# Designing a minibinder against a Bacillaceae HEAT repeat protein

The target is a HEAT repeat domain-containing protein from Bacillaceae, and the sequence used here may be one domain of it.

Target sequence: MEKKFMGQVNEFRLWASKHTRTAPAGEWETEYLRWESIYQDSAELVAGIPVSQWDHDVLDNFLYILARDNECENILELLIQHPEQLIAIARHAVTYEDPDTRWQIAFGLGEIATKNEEVKNLSNQFLQDGHEYVRRRASMAWEKKWTI

The site is mostly helical. It includes an acidic stretch around target E71, E73 and E77, and a neighbouring surface where Y133 and M140 lie among R136, R137, E143 and K144.

Starting binder, 80 residues: SLERMMERLQRMLKRFSDAIENGTQSSDFIEDEMKEVARFAEKLMAAVEKSPGDISPEQWQQIRALMQRLPELMQAVEDR

The predicted pose of the binder on its target:
Amino acid sequence: MEKKFMGQVNEFRLWASKHTRTAPAGEWETEYLRWESIYQDSAELVAGIPVSQWDHDVLDNFLYILARDNECENILELLIQHPEQLIAIARHAVTYEDPDTRWQIAFGLGEIATKNEEVKNLSNQFLQDGHEYVRRRASMAWEKKWTI
Amino acid sequence: SLERMMERLQRMLKRFSDAIENGTQSSDFIEDEMKEVARFAEKLMAAVEKSPGDISPEQWQQIRALMQRLPELMQAVEDR
Repeated sequence: MEKKFMGQVNEFRLWASKHTRTAPAGEWETEYLRWESIYQDSAELVAGIPVSQWDHDVLDNFLYILARDNECENILELLIQHPEQLIAIARHAVTYEDPDTRWQIAFGLGEIATKNEEVKNLSNQFLQDGHEYVRRRASMAWEKKWTI
Repeated sequence: SLERMMERLQRMLKRFSDAIENGTQSSDFIEDEMKEVARFAEKLMAAVEKSPGDISPEQWQQIRALMQRLPELMQAVEDR
């Protein structure tokens, strides 16, 4: 599972290195032809192994490829179906460098049914994020979940 | 790639529709949902314009249905 996932993400990284481009991120990345393999291996990984047991390199590649999927949000939808895994990812995403990972996870915390102090604390951290779009998505998620 | 964008737009339109019907959501929330849907719909149409000959009649029908849904939801926002 982890080995297959790593191979798929590394192939994407190689492809992307040849397309380091002028268009906004995400738009050109939808041209990669093997997204279905990434989604399938991501689904197997998320369903099969708790995030706390992932190797550091696996976690890093997952956060990376999640950011690259920002236009389609298919990996985010997968995480929403696995609330405990999404929460575990959020623990790392709060400090992850790419805002495209951060705003997706912030949004996802509002989508899951889980409603506890950890989810509230993580959501609050995204509300105070340095990036405007991350804060906006966090605010939408917060309103949906905590202000009713 | 086009199919994935259409699937995402479908999900966004459903979320927007649900938000309009939910009486507890603020006007700012509804505006933000609308902006996200509009932004993505523009991206989908830009992708369509790049390769219009690659689009099947079934896909055109789906695209038209999605694009008709957005003005309907925007009208529903105004009617609130």

The binder initially meets the acidic stretch mainly with arginines on helix 1, while helix 2 lies across the surface around target M140. All structures and binding outcomes here are computed predictions, and none has been measured. Each variant is compared with the baseline, the best design up to that point.

## The loop between helices 1 and 2

Q: What does Q25M do?

A: It is predicted to bind worse, and the baseline stays. Binder Q25 sits in the loop and only grazes target E143 and K144. With methionine, the complex can no longer be modelled with confidence. A polar side chain may suit this charged edge better, but such faint contacts do not explain the result.

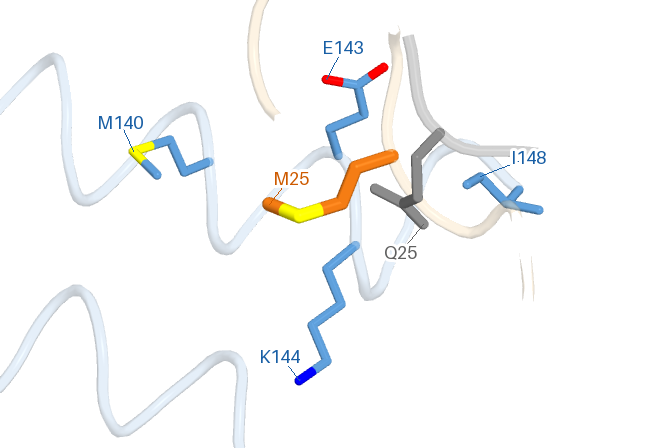
Q25M near target M140, E143, K144 and I148, with the old side chain in gray, the new one in orange and target residues in blue. These views use one predicted model apiece and draw its polar contacts as dashes; the description keeps to bonds found in a majority of the models.

## Helix 1 and the surface around target E73

Q: How does M12Y fare?

A: Predicted binding is much stronger, and M12Y enters the baseline. Binder M12, on helix 1, has no consistent contact with the target. Tyrosine hydrogen-bonds to target E73 and R137 and rests against E73 and F107. Its hydroxyl can both donate and accept hydrogen bonds, which probably suits a spot between an acid and a base.

Elsewhere, binder R39 gains a hydrogen bond to target Y133. Binder R15 and K35 come close to like charges on target K144 and R136, respectively, but any cost appears to be outweighed.

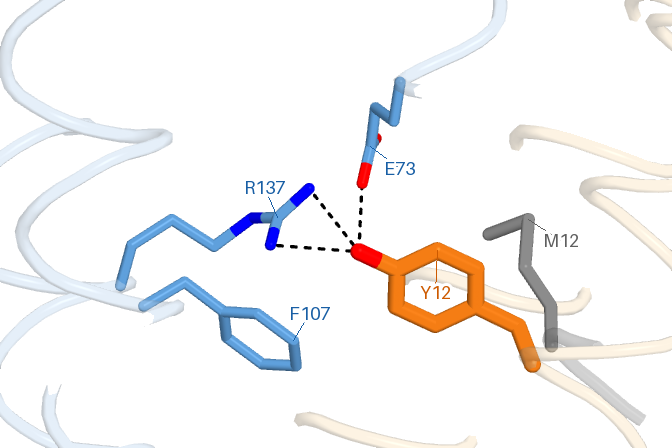
M12Y with target E73, F107 and R137.

Q: What happens with R8N, one helical turn earlier?

A: It ranks better and is carried forward alongside M12Y. Binder R8 forms salt bridges with target E71 and E73 and hydrogen-bonds to the backbone of N70 and E71. Asparagine gives up the salt bridges and the bond to N70. It keeps the E71 backbone bond, still lies against C72 and E73, and hydrogen-bonds to E73.

Nearby contacts also change. Binder R4, M5 and Y12 gain packing against target N74, E71 and R137, respectively. Binder R4 leaves target W35, Y12 leaves target F107, and R15 loses its salt bridge with target E77. A compact polar side chain may let the helix settle more snugly, even at the expense of charge pairing.

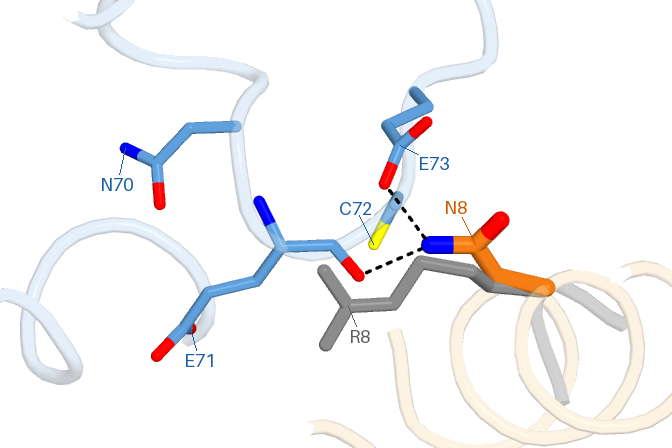
R8N with target N70, E71, C72 and E73.

Q: What is the effect of Y12V?

A: The predicted effect is strongly negative, so Y12 stays. Tyrosine both touches and hydrogen-bonds to target E73 and R137, whereas valine makes no lasting contact. The binder shifts: its R11 picks up target E71 and E73, while R4 loses target Y39 and N74, and M5 loses target E71. Valine is short and nonpolar, and seems unable to hold the helix in the same position.

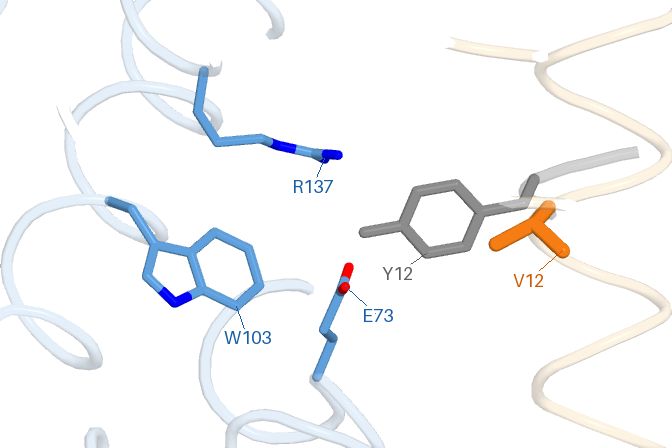
Y12V with target E73, W103 and R137.

## Helix 2 and the target's arginine pair

Q: How does the binder respond to E36F?

A: It is predicted to bind far worse, and the edit is dropped. Binder E36, on helix 2, forms salt bridges with target R136 and R137, hydrogen-bonds to Y133, and packs against Y133 and M140. Phenylalanine yields no reliable model of the complex. Its ring could in principle supply packing, but it cannot replace the charge or the hydrogen bond.

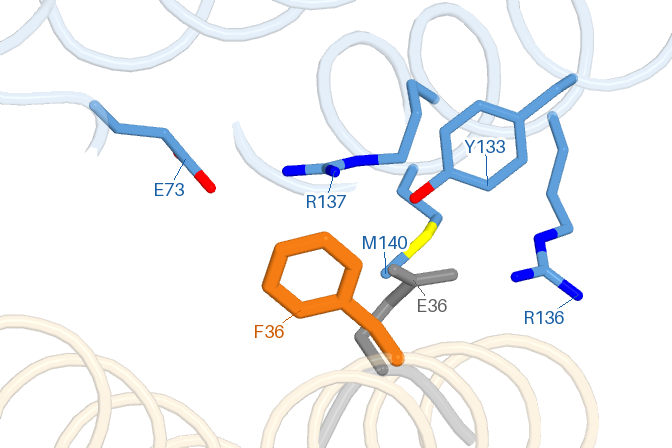
E36F laid onto the earlier design's pose, with target E73, Y133, R136, R137 and M140.

Q: And E36M, at the same binder position?

A: This variant also ranks far worse, so glutamate remains. Methionine is flexible and closer to glutamate in shape, yet the binder's placement is again uncertain. Since both a ring and a slender chain fare badly, the likely cause is the missing carboxylate, which pairs with the target's arginines and accepts a hydrogen bond from its Y133.

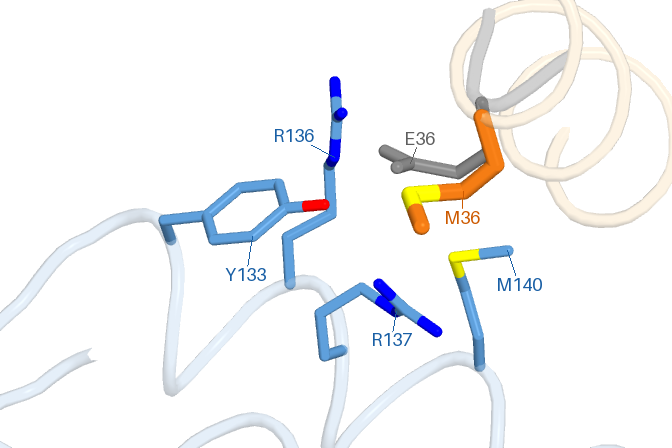
E36M laid onto the earlier design's pose, with target Y133, R136, R137 and M140.

## Helix 1 against the target backbone

Q: Where does N8Y leave the design?

A: Predicted binding is much weaker, and N8 is retained. Asparagine hydrogen-bonds to target E73 and the backbone of E71, while tyrosine only leans on C72. The packing that binder R4, M5 and Y12 gained with R8N disappears too. The large ring probably fits poorly this close to the target backbone.

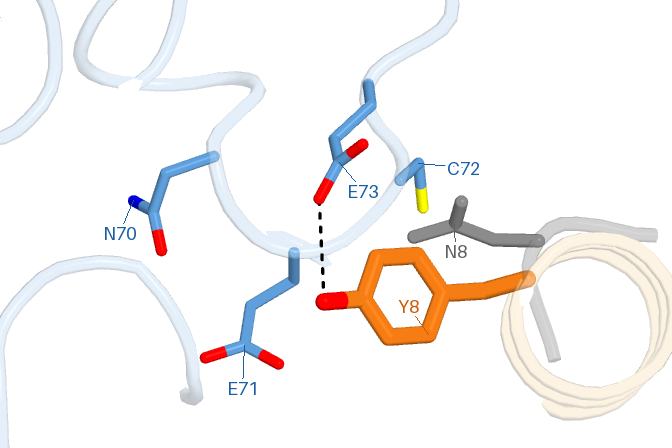
N8Y with target N70, E71, C72 and E73.

Q: How does N8H compare with the baseline?

A: It is far inferior by the score and is set aside. Histidine hydrogen-bonds to the backbone of target E71 and C72 and touches C72 and E73, but lacks asparagine's hydrogen bond to E73. Binder R15 and D32 gain salt bridges with target E77 and R136, respectively, while the same packing by R4, M5 and Y12 is lost.

Arginine, tyrosine and histidine are all larger than asparagine, and all lack that neighbouring packing. This suggests that fit matters more here than adding salt bridges.

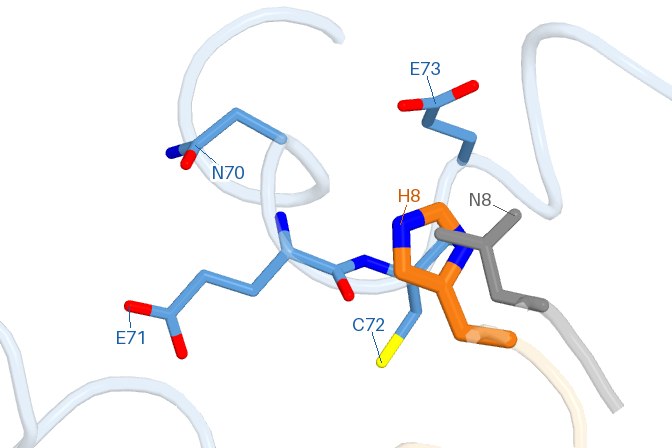
N8H with target N70, E71, C72 and E73.

## Helix 2 beside target M140

Q: What comes of F29M?

A: It ranks about the same, and the baseline keeps F29. At this helix 2 position, both side chains lie against target M140, E143 and K144. Binder R15 moves near the like charge of target K144, with no clear net penalty. The position seems to need a sizeable nonpolar surface, which need not be aromatic.

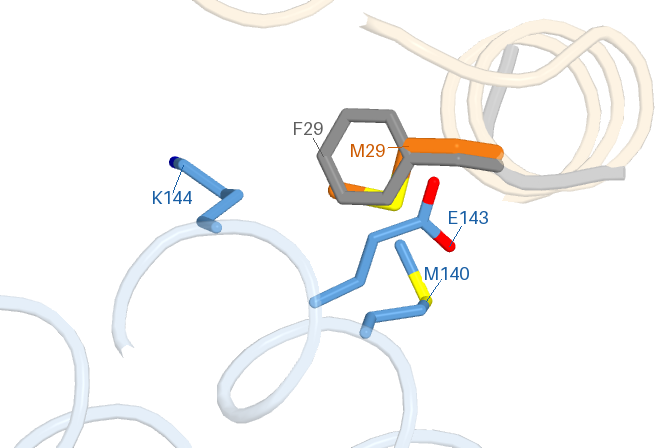
F29M with target M140, E143 and K144.

## The middle of helix 1

Q: What does R11A do to the prediction?

A: The effect is large and negative, so R11 stays. Binder R11 hydrogen-bonds to the backbone of target C72 and lies along E77, with which it forms a salt bridge. With alanine, no dependable pose emerges. A methyl group offers neither reach nor charge, which plausibly leaves the helix poorly anchored.

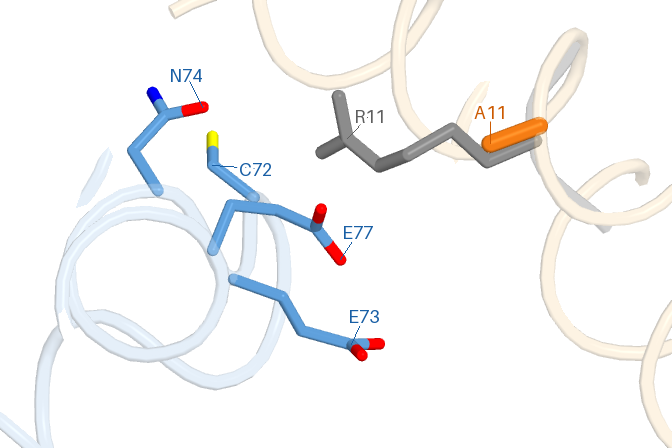
R11A laid onto the earlier design's pose, with target C72, E73, N74 and E77.

Q: How does Y12F turn out?

A: It is predicted to bind much worse and is not kept. Phenylalanine retains the ring but lacks the hydroxyl through which binder Y12 bonds to target E73 and R137, and the modelled complex becomes uncertain. Methionine, valine and phenylalanine all fall well short of tyrosine. This comparison points most directly to the hydroxyl as the reason.

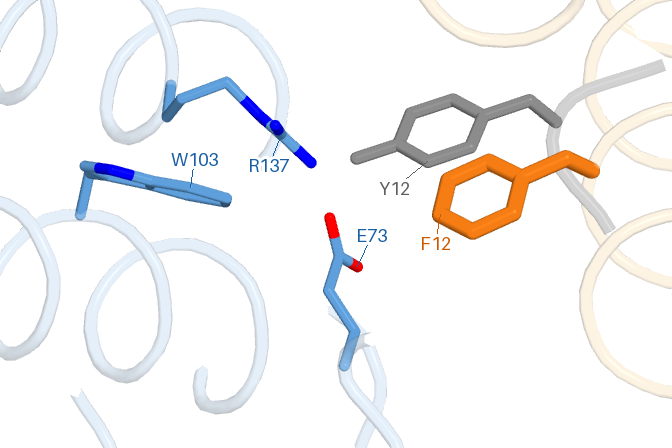
Y12F with target E73, W103 and R137.

Q: What about R11H?

A: Predicted binding is far weaker, and the baseline is unchanged. As with alanine, the binder cannot be placed confidently. Histidine is polar, but shorter than arginine and mostly uncharged at neutral pH. Both replacements suggest that engaging target E77 and the C72 backbone together takes a long, positive side chain.

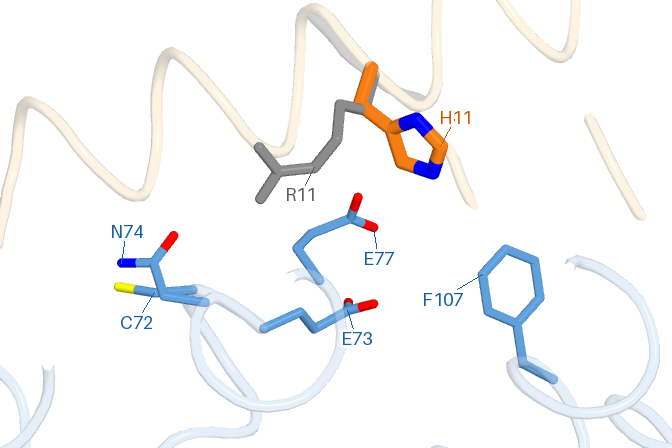
R11H laid onto the earlier design's pose, with target C72, E73, N74, E77 and F107.

## The loops at either end of helix 2

Q: What follows from S51H?

A: It is superior by the score and joins M12Y and R8N in the baseline. Binder S51, in the loop after helix 2, has no persistent target contact, and histidine only brushes target E31. That marginal contact does not account for the predicted gain.

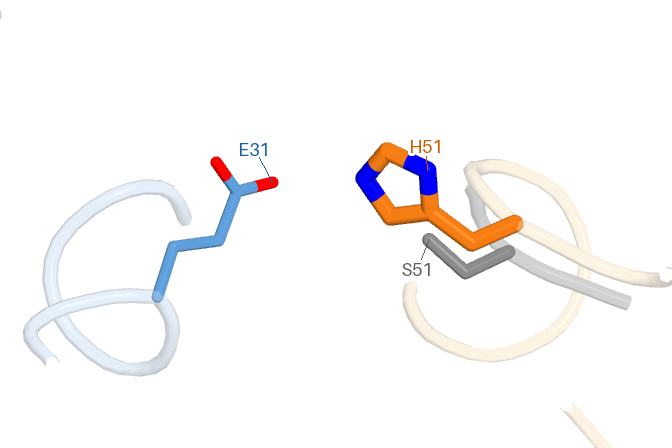
S51H with target E31.

Q: What is the result of T24R?

A: The ranking is essentially unchanged, so T24 stays. In the loop before helix 2, binder T24 just reaches target I148, and arginine rests against it more fully. The new charge finds no salt-bridge partner, and extra packing at this edge appears to count for little.

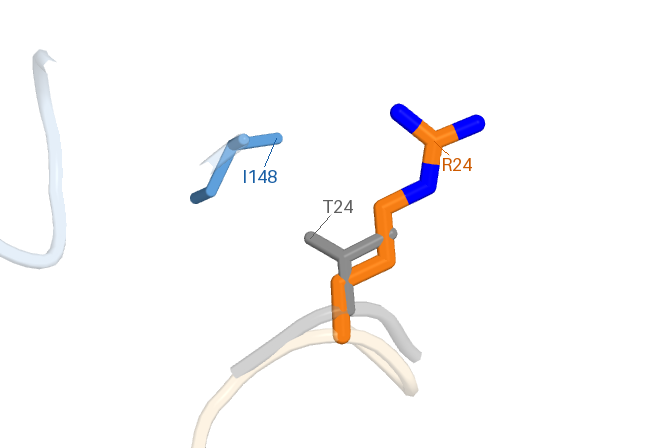
T24R with target I148.

Q: How does Q25H perform?

A: The predicted effect is roughly neutral, and Q25 remains. Like glutamine, histidine skims target E143 and K144, and it adds a faint contact with I148. Tolerance of histidine but not methionine fits a preference for polarity in this loop, though the contacts are too slight to establish it.

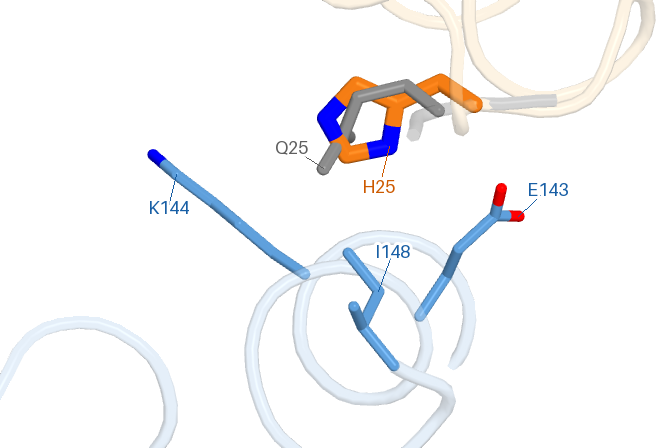
Q25H with target E143, K144 and I148.

## Helix 2 beside target E71

Q: What happens with F40W?

A: It ranks far worse and is not adopted. Binder F40 packs against target E71, and tryptophan extends that contact to N70 and W103. The added contacts do not explain the decline. One possibility is that the larger ring crowds the area where both binder helices meet target E71.

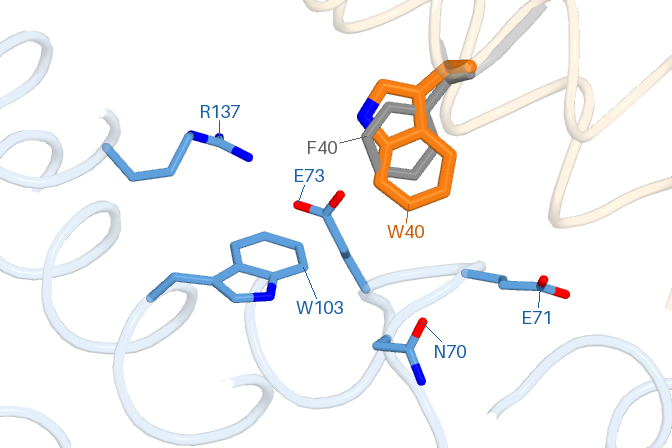
F40W with target N70, E71, E73, W103 and R137.

## The resulting design

The best design overall carries R8N/M12Y/S51H. It is predicted to bind far better than the start, and its interface is modelled with confidence.

Final sequence: SLERMMENLQRYLKRFSDAIENGTQSSDFIEDEMKEVARFAEKLMAAVEKHPGDISPEQWQQIRALMQRLPELMQAVEDR

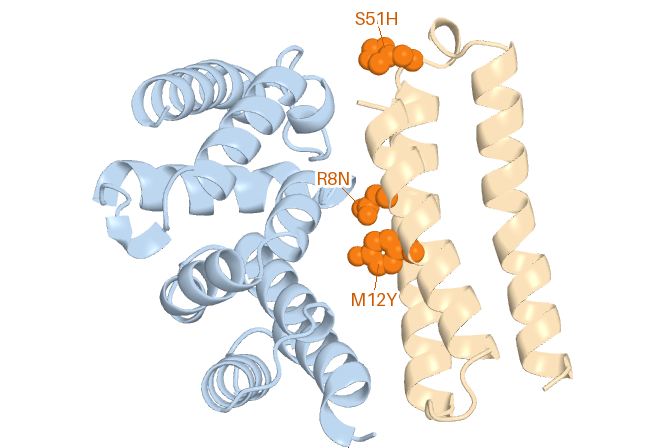
The final complex, with the target in pale blue, the binder in pale orange and side chains that differ from the start as orange spheres.

## What this target wants from a binder

The predictions favor precisely placed polar groups. On binder helix 1, they favor a compact asparagine at 8 for target E73 and the E71 backbone, arginine at 11 for target E77 and the C72 backbone, and tyrosine at 12 to link target E73 and R137.

On helix 2, they favor glutamate at 36 against target Y133, R136 and R137. Phenylalanine and methionine serve about equally at 29, while phenylalanine is preferred at 40. In the loops, histidine is favored at 51 for unclear reasons, 24 accepts threonine or arginine, and 25 accepts glutamine or histidine.

Other contacts in the final model were never tested by an edit. They include salt bridges from binder R4, K43 and K50 to target E36, E71 and E31, respectively, and hydrogen bonds from binder S26 to target E143.

The predictions argue against larger side chains at binder positions 8 and 40, methionine at 25, and removing the charge at 11 or 36 or the hydroxyl at 12. Extra contacts alone do not reliably improve predicted binding.